# Tuning a nanobody against a Bacillaceae sulfurtransferase

The starting design is a 121-residue nanobody that meets a sulfurtransferase from Bacillaceae with all three CDR loops and part of its framework. All structures and outcomes here were determined computationally, not measured by experiment.

Target sequence: MNFFCGLAVIILFISIYRRYFPVMGVPRAQHNQANNSAVIVDVRDYTMSSNSPVEGSVDLPVAYLTRQFRDISEKQVHLIVSDKLERNLGVRILQHNGFTVVGYTCMK

Starting nanobody: QVQLQESGGGLEQPGGSLRLSCATSGVSGRIFEMGWYRQAPGKQRELVATFVNPENIEYADFVEGRFTISRDNAKNTVYLQMNGLRPEDTAVYYCHALVIRGGRYLVNDYWGQGTQVTVSS

The predicted pose of the binder on its target:
Amino acid sequence: MNFFCGLAVIILFISIYRRYFPVMGVPRAQHNQANNSAVIVDVRDYTMSSNSPVEGSVDLPVAYLTRQFRDISEKQVHLIVSDKLERNLGVRILQHNGFTVVGYTCMK
Amino acid sequence: QVQLQESGGGLEQPGGSLRLSCATSGVSGRIFEMGWYRQAPGKQRELVATFVNPENIEYADFVEGRFTISRDNAKNTVYLQMNGLRPEDTAVYYCHALVIRGGRYLVNDYWGQGTQVTVSS
């Protein structure tokens, strides 16, 4: 009984930490650096990006982002995402690889 | 020089309505997204609503269907229709735009100076 309760609580905290921690400090939009440019990176899957394309974005689904982030020309990034999970994963991968996520837009 | 000018703020009673407008000028690119944010005293600026196109509109949870964002492309103006106003909606409301510049996938943020909305208690 105590072992399973403790394990469930640990698993829950790990899941919450992985989903939310890297993103809690990422702004919805950049408030204090109006003159800094960013590159638009669309991390939605190809089905969503082809149905609702963002002209001028780099199309890099989150599933491929770890291998293809070198296609991103600037260190500051504005993300296009479909949900909070894509946002959190995209932010985590980009920050780990030296990028700064300055904002994001949700599109379906 | 991109400039955003908010208007339509003011004092209202609970349950009342206001219509905010944000006119853009000096845009030398394509406007990707426009939106409204608000900042109450002692609080951080928070999203209210964004407009990318009619199929991609986002509202913060606290809006609860009371506000409607719309855009007049002919005038490069975005509106926020605010109905059912509550005292907690009291804040400075800022217009925001993301402008794509050139063919290098670069985007910049622009902010207006803000318009005060006050809902009496």

Numbering runs sequentially along each chain, without an antibody numbering scheme.

The binder's CDR3 runs alongside a target strand, pairing backbones with target A38 and I40. In CDR1, F32 rests on a largely hydrophobic patch of target V54, I80, T105 and M107, and CDR2 also touches that methionine. Binder E33 and E58 form salt bridges with target R28, while framework residues cover target A29 and H31.

Each candidate is built from the reference, the best design so far, and compared with it. Substitutions always refer to the binder.

## R104I

CDR3 residue R104 has no steady contact with the target. What happens when it becomes isoleucine?

The candidate ranks lower. Isoleucine finds no partner either, and binder D109 loses its hydrogen bond to target Q30. The arginine may influence the loop indirectly.

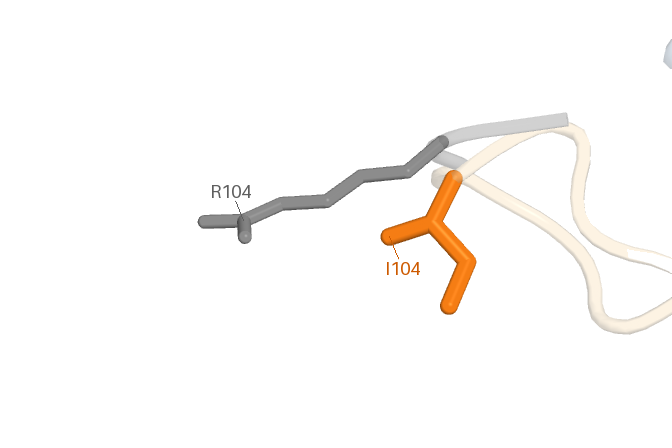
R104I, with no target residue near enough to draw; close-ups show old side chains in gray, new ones in orange and target residues in blue. Throughout, dashed lines are the polar contacts of just the one model drawn; the description keeps to bonds found in a majority of the models.

## V52Y

V52 in CDR2 lies against target M107. How does tyrosine fare there?

It scores below the reference. The ring reaches target T105 as well as M107, but binder N56 loses its hold on target M107 and K108. The added bulk probably displaces this neighbor.

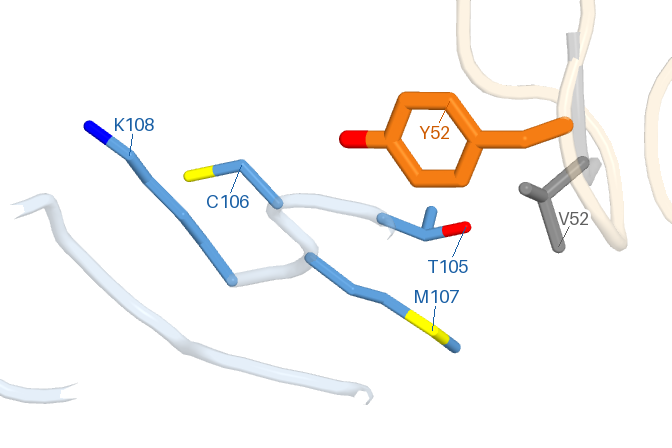
V52Y beside target T105, C106, M107 and K108.

## Y105W, N108D and D109L

In CDR3, Y105 pairs backbones with target I40 and covers G56 to V58, while N108 hydrogen-bonds to target S37 and D109 to target Q30. What follows from replacing all three?

The calculation disfavors the set. The pose shifts, tryptophan only grazes the target, and binder E33 loses its salt bridge to target R28. D108 keeps its bond and L109 pairs with target N36, apparently without making up the losses.

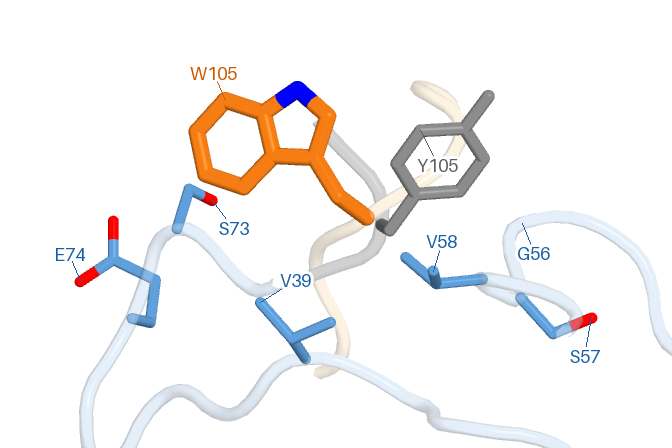
Y105W near target V39, G56, S57 and V58.

## I100A and V107E

Both CDR3 residues touch target I40, and V107 also pairs backbones with target A38. How do alanine and glutamate compare?

The pair ranks lower. The binder shifts, A100 has no steady contact, and E107 merely brushes target Q30. Losing hydrophobic cover over target I40 is a plausible cause, though the substitutions cannot be separated.

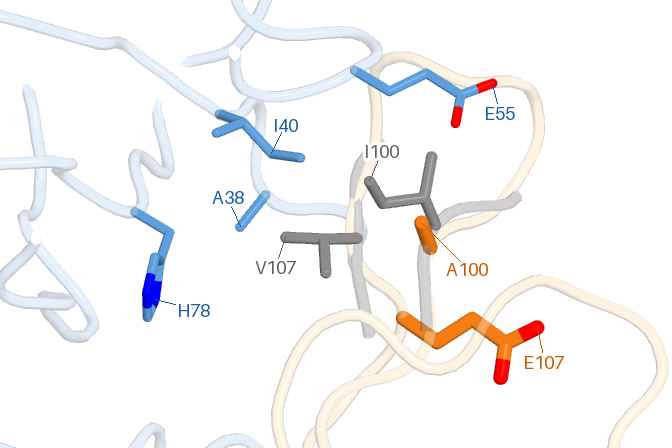
V107E and I100A with target A38, I40, E55 and H78.

## L98S and Y105T

In CDR3, L98 touches target H78 and Y105 spans target G56 to V58. What do two small polar residues do here?

They score below the reference. Serine loses contact, while threonine keeps the backbone bond to target I40 but otherwise touches just G56. The shorter side chains probably cover too little surface.

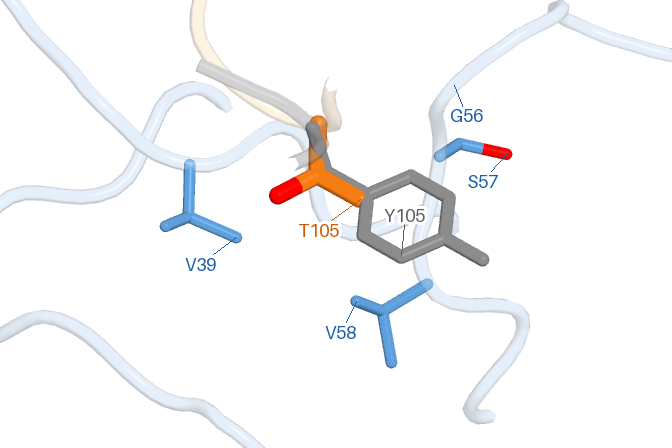
Y105T beside target V39, G56, S57 and V58.

## T50I, V52G and N56S

In CDR2, T50 grazes target R28, V52 and N56 touch target M107, and N56 bonds to the target K108 backbone. Where does this trio of substitutions land?

It ranks far lower, and the calculation cannot place the binder reliably. Trimming the side chains around target M107 may contribute, but there are no trustworthy contacts to check.

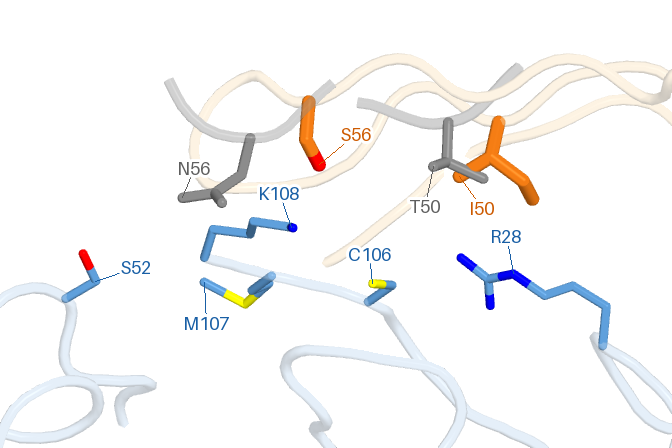
N56S and T50I with target R28, S52, M107 and K108.

## N56R and L98I

N56 in CDR2 meets target M107 and K108, and L98 in CDR3 meets target H78. What comes of arginine and isoleucine?

The calculation strongly disfavors them, and the binding pose is uncertain. Arginine near target K108 could be repelled, although either substitution might be responsible.

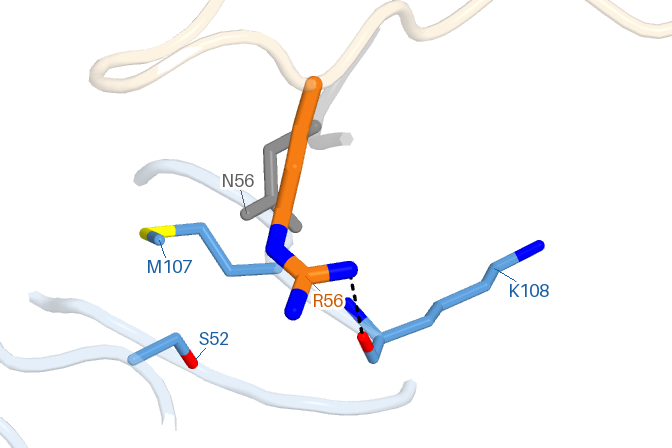
N56R near target S52, M107 and K108.

## P54G and D109Q

P54 in CDR2 has no steady contact, while D109 in CDR3 bonds to the target Q30 backbone. How do glycine and glutamine perform?

This candidate ranks higher and becomes the reference. Q109 keeps that bond and adds backbone bonding with target N36. Glycine stays out of contact, but binder V52 gains target T105 and binder N53 gains target M107, as binder N56 lets go. A more flexible CDR2 and the new CDR3 bonds could both help.

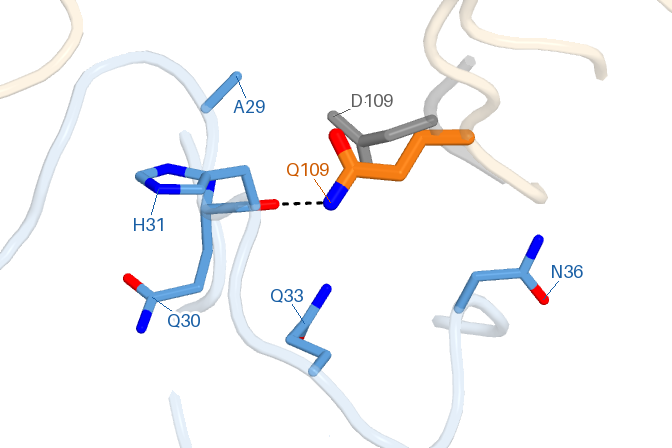
D109Q among target A29, Q30, H31, Q33 and N36.

## Y105K

Y105 still covers target G56 to V58 and pairs backbones with target I40. What does lysine alone do at this CDR3 position?

The calculation favors it, so it is carried forward. Lysine touches target G56 and V58 but lacks the I40 bond, so the contacts do not explain the gain. A positive charge near target E55 might help, though no salt bridge appears in this structure.

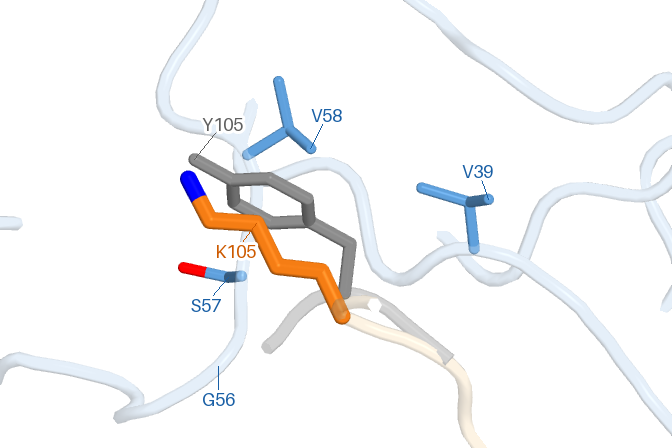
Y105K beside target V39, G56, S57 and V58.

## R101E, G103S and V107L

In CDR3, R101 and G103 have no steady contacts, while V107 lies against target A38 and I40. What is the effect of changing all three?

The candidate scores above the reference and replaces it. L107 keeps the backbone bond to target A38 and touches I40 and H78, the latter in place of binder L98. E101 and S103 stay out of contact, but binder K105 now forms a salt bridge with target E55. Leucine's reach or a reshaped loop could account for the gain.

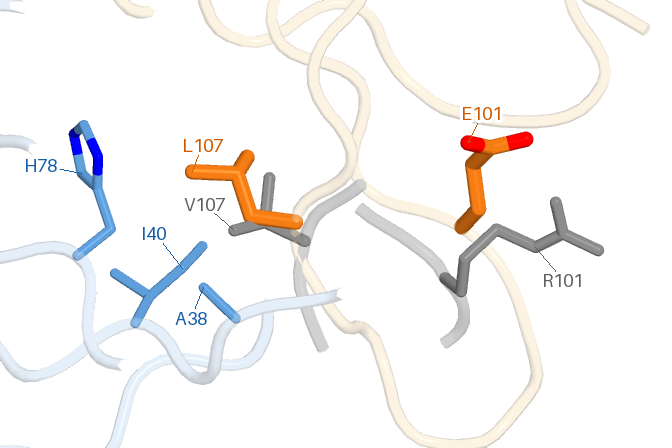
V107L and R101E, with target A38, I40 and H78.

## L106V and L107D

In CDR3, L106 touches target S37 and V39, and L107 meets target A38, I40 and H78. How do valine and aspartate fare?

They rank far lower. V106 takes over the backbone bond to target A38, suggesting the loop slips along the strand, and D107 hardly makes contact. Binder R104 loses a salt bridge that the reference makes with target E74. Like the earlier glutamate, an acid seems ill suited to the surface around target I40.

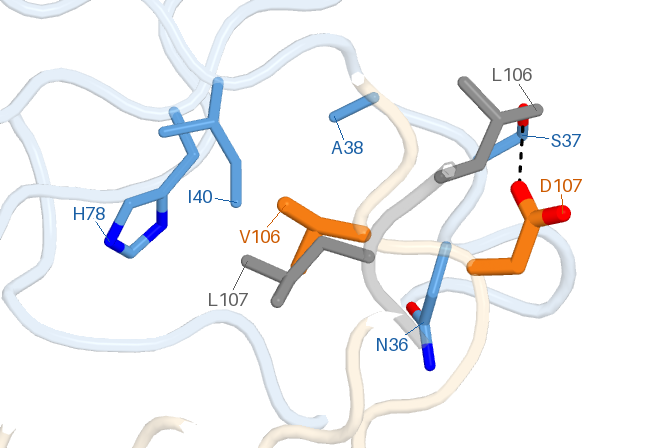
L107D and L106V near target N36, S37, A38, I40 and H78, with the old binder overlaid on the new pose.

## F32W

F32 in CDR1 sits on target V54, I80, T105 and M107. What happens with a larger ring?

Tryptophan scores far below the reference. It touches the same residues and even hydrogen-bonds to target T105, but binder V52 loses target M107 and binder N53 loses its bond to target P53. The ring probably crowds CDR2 aside.

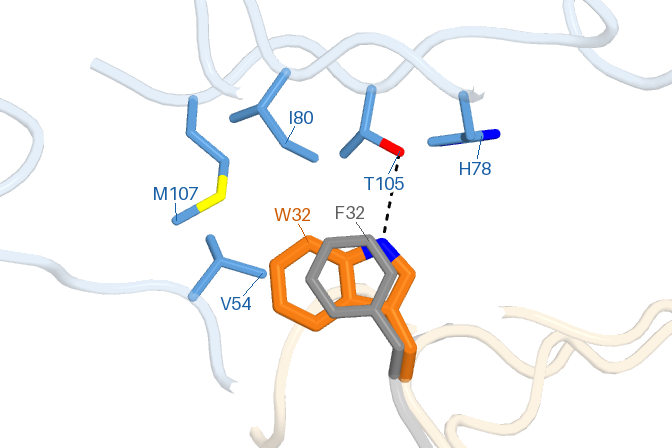
F32W against target V54, H78, I80, T105 and M107.

## V52I and N53I

In CDR2, V52 touches target T105 and M107, and N53 touches M107 while bonding to the target P53 backbone. How do two isoleucines compare?

They rank about level with the reference, which stays. I52 preserves valine's contacts, while I53 loses the bond and only skims the target. This edge appears to tolerate modest change.

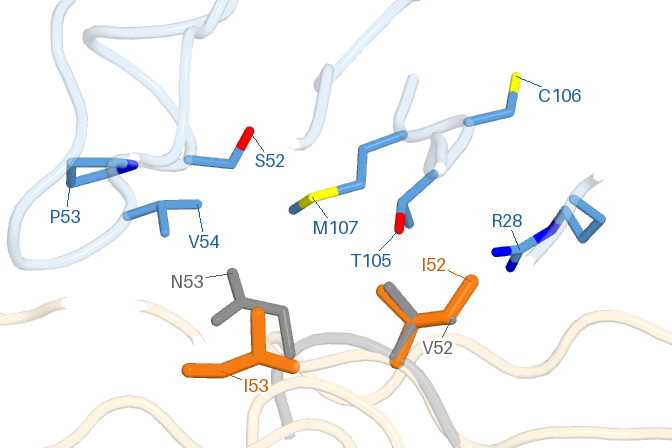
V52I and N53I with target S52, P53, V54, T105 and M107.

## F32T

The reference still has F32 on the patch around target I80. What does a small polar side chain do in this CDR1 position?

The calculation strongly disfavors it. Threonine makes no steady contact, presumably leaving the patch uncovered. Together with the tryptophan result, this suggests a close size preference.

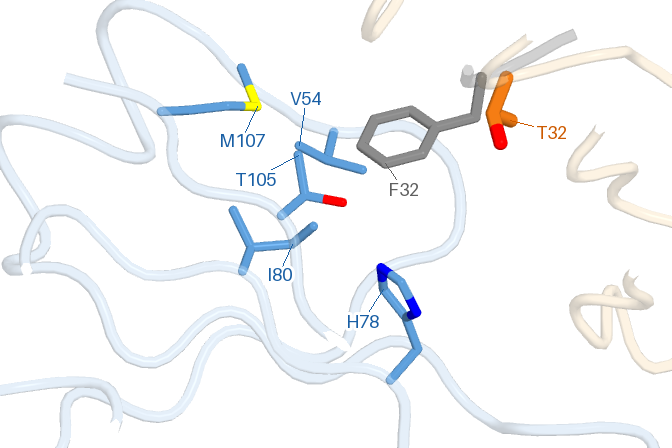
F32T facing target V54, H78, I80, T105 and M107.

## R30P and F32W

In CDR1, R30 now only brushes target E55, while F32 covers the hydrophobic patch. What results from proline and tryptophan together?

The pair ranks far lower. Proline also just brushes target E55, and W32 again bonds to target T105 while binder N53 loses target P53. Tryptophan alone may be enough to explain the drop.

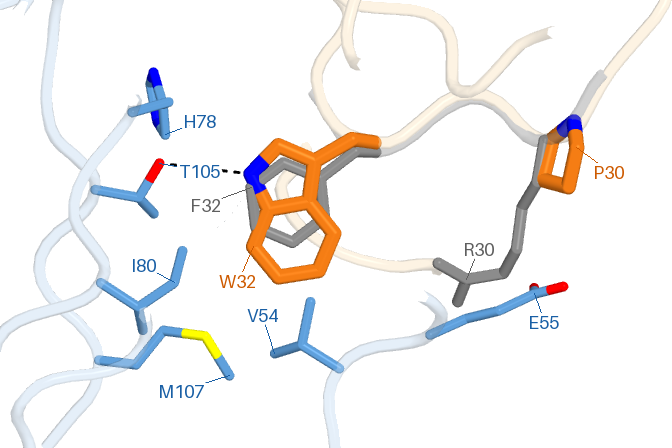
F32W and R30P near target V54, E55, I80, T105 and M107.

## L98F, L106M and L107Q

In CDR3, L98 grazes target H78, L106 touches target S37 and V39, and L107 meets target A38, I40 and H78. What if all three leucines change?

The result scores far below the reference. F98 reaches target I40 and H78, but M106 hardly touches the target and Q107 loses the backbone bond to target A38. Weaker strand pairing probably outweighs the new ring contacts.

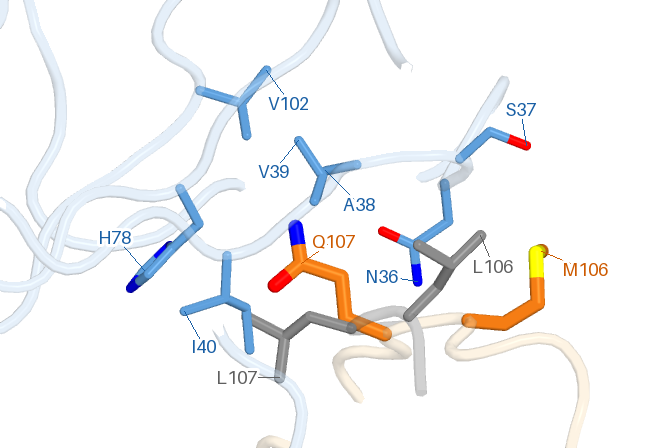
L107Q and L106M along target N36 to I40 and H78.

## I100H

I100 in CDR3 rests against target I40 and E55. How does histidine perform?

It ranks lower. Histidine keeps target I40 and bonds to the E55 backbone, but binder K105 loses its salt bridge to that glutamate. The exchange appears to be a poor one.

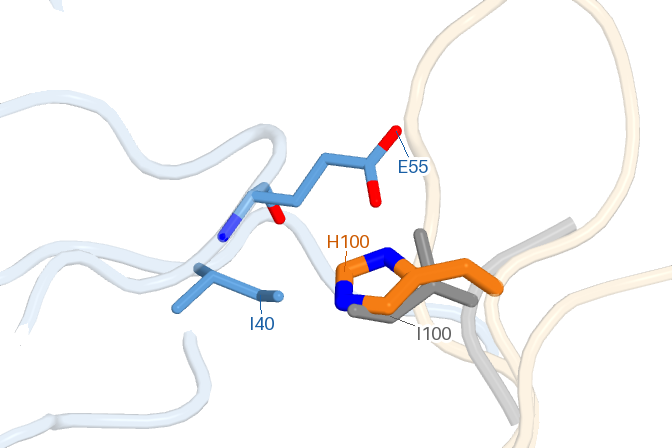
I100H beside target I40 and E55.

## F32W and L106F

F32 in CDR1 covers the patch around target I80, and L106 in CDR3 touches target S37 and V39. What do larger side chains at both sites yield?

The calculation disfavors them by a wide margin. F106 meets target V39 and E74, while W32 stays on the patch and CDR2 again loses contacts. Since tryptophan alone also ranks far lower, the effect of F106 remains unclear.

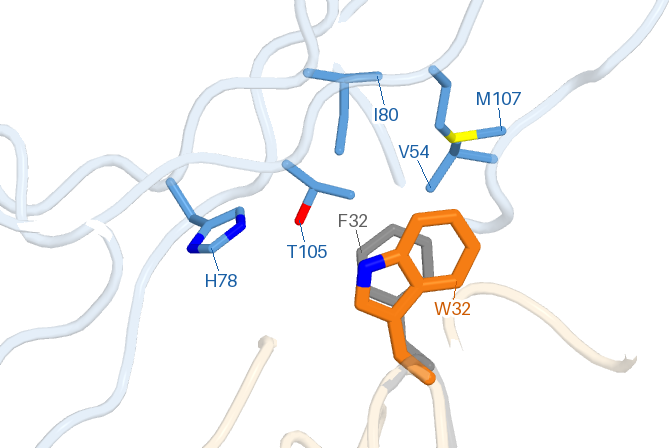
F32W with target V54, H78, I80, T105 and M107.

## N53L and Q109T

N53 in CDR2 bonds to the target P53 backbone, and Q109 in CDR3 to the target Q30 backbone. How do leucine and threonine fare?

They score below the reference. L53 keeps contact with target M107 and T109 engages target N36, but both original bonds are gone. The earlier level result without N53 casts some suspicion on position 109, though neither substitution is isolated.

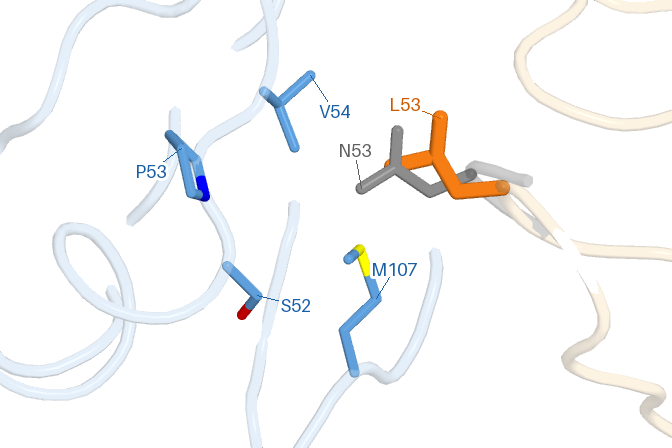
N53L near target S52, P53, V54 and M107.

## What this target wants from a binder

The best design carries P54G, R101E, G103S, Y105K, V107L and D109Q. It ranks far above the start, and its interface is predicted with confidence.

Final nanobody: QVQLQESGGGLEQPGGSLRLSCATSGVSGRIFEMGWYRQAPGKQRELVATFVNGENIEYADFVEGRFTISRDNAKNTVYLQMNGLRPEDTAVYYCHALVIEGSRKLLNQYWGQGTQVTVSS

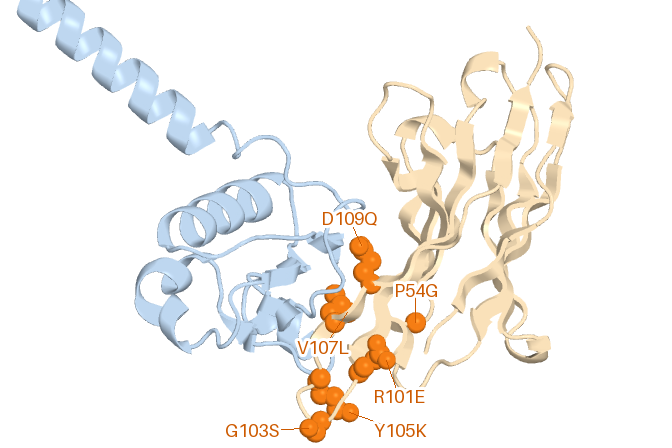
The final complex, with the target in pale blue, the binder in pale orange and side chains that differ from the start as orange spheres.

The predictions favor phenylalanine at binder position 32, covering target V54, I80, T105 and M107. Beside it, position 52 suits a compact hydrophobic residue such as valine. Binder E33 and E58 pair with target R28, and framework Y37, R45 and W111 cover target R28 to H31, although none of these binder residues was varied.

Along CDR3, the calculation prefers aliphatic side chains at 100, 106 and 107, which cover target V39 and I40 while L107 pairs backbones with target A38. Positive residues at 104 and 105 meet target E74 and E55, and the amides of binder N108 and Q109 bond to target S37 and Q30.

The predictions argue against tryptophan or threonine at binder position 32, tyrosine at 52 and histidine at 100. Acidic or polar residues at 107 also look unpromising, though they appear only alongside other substitutions. Throughout, an added contact is worth judging by what its neighbors lose.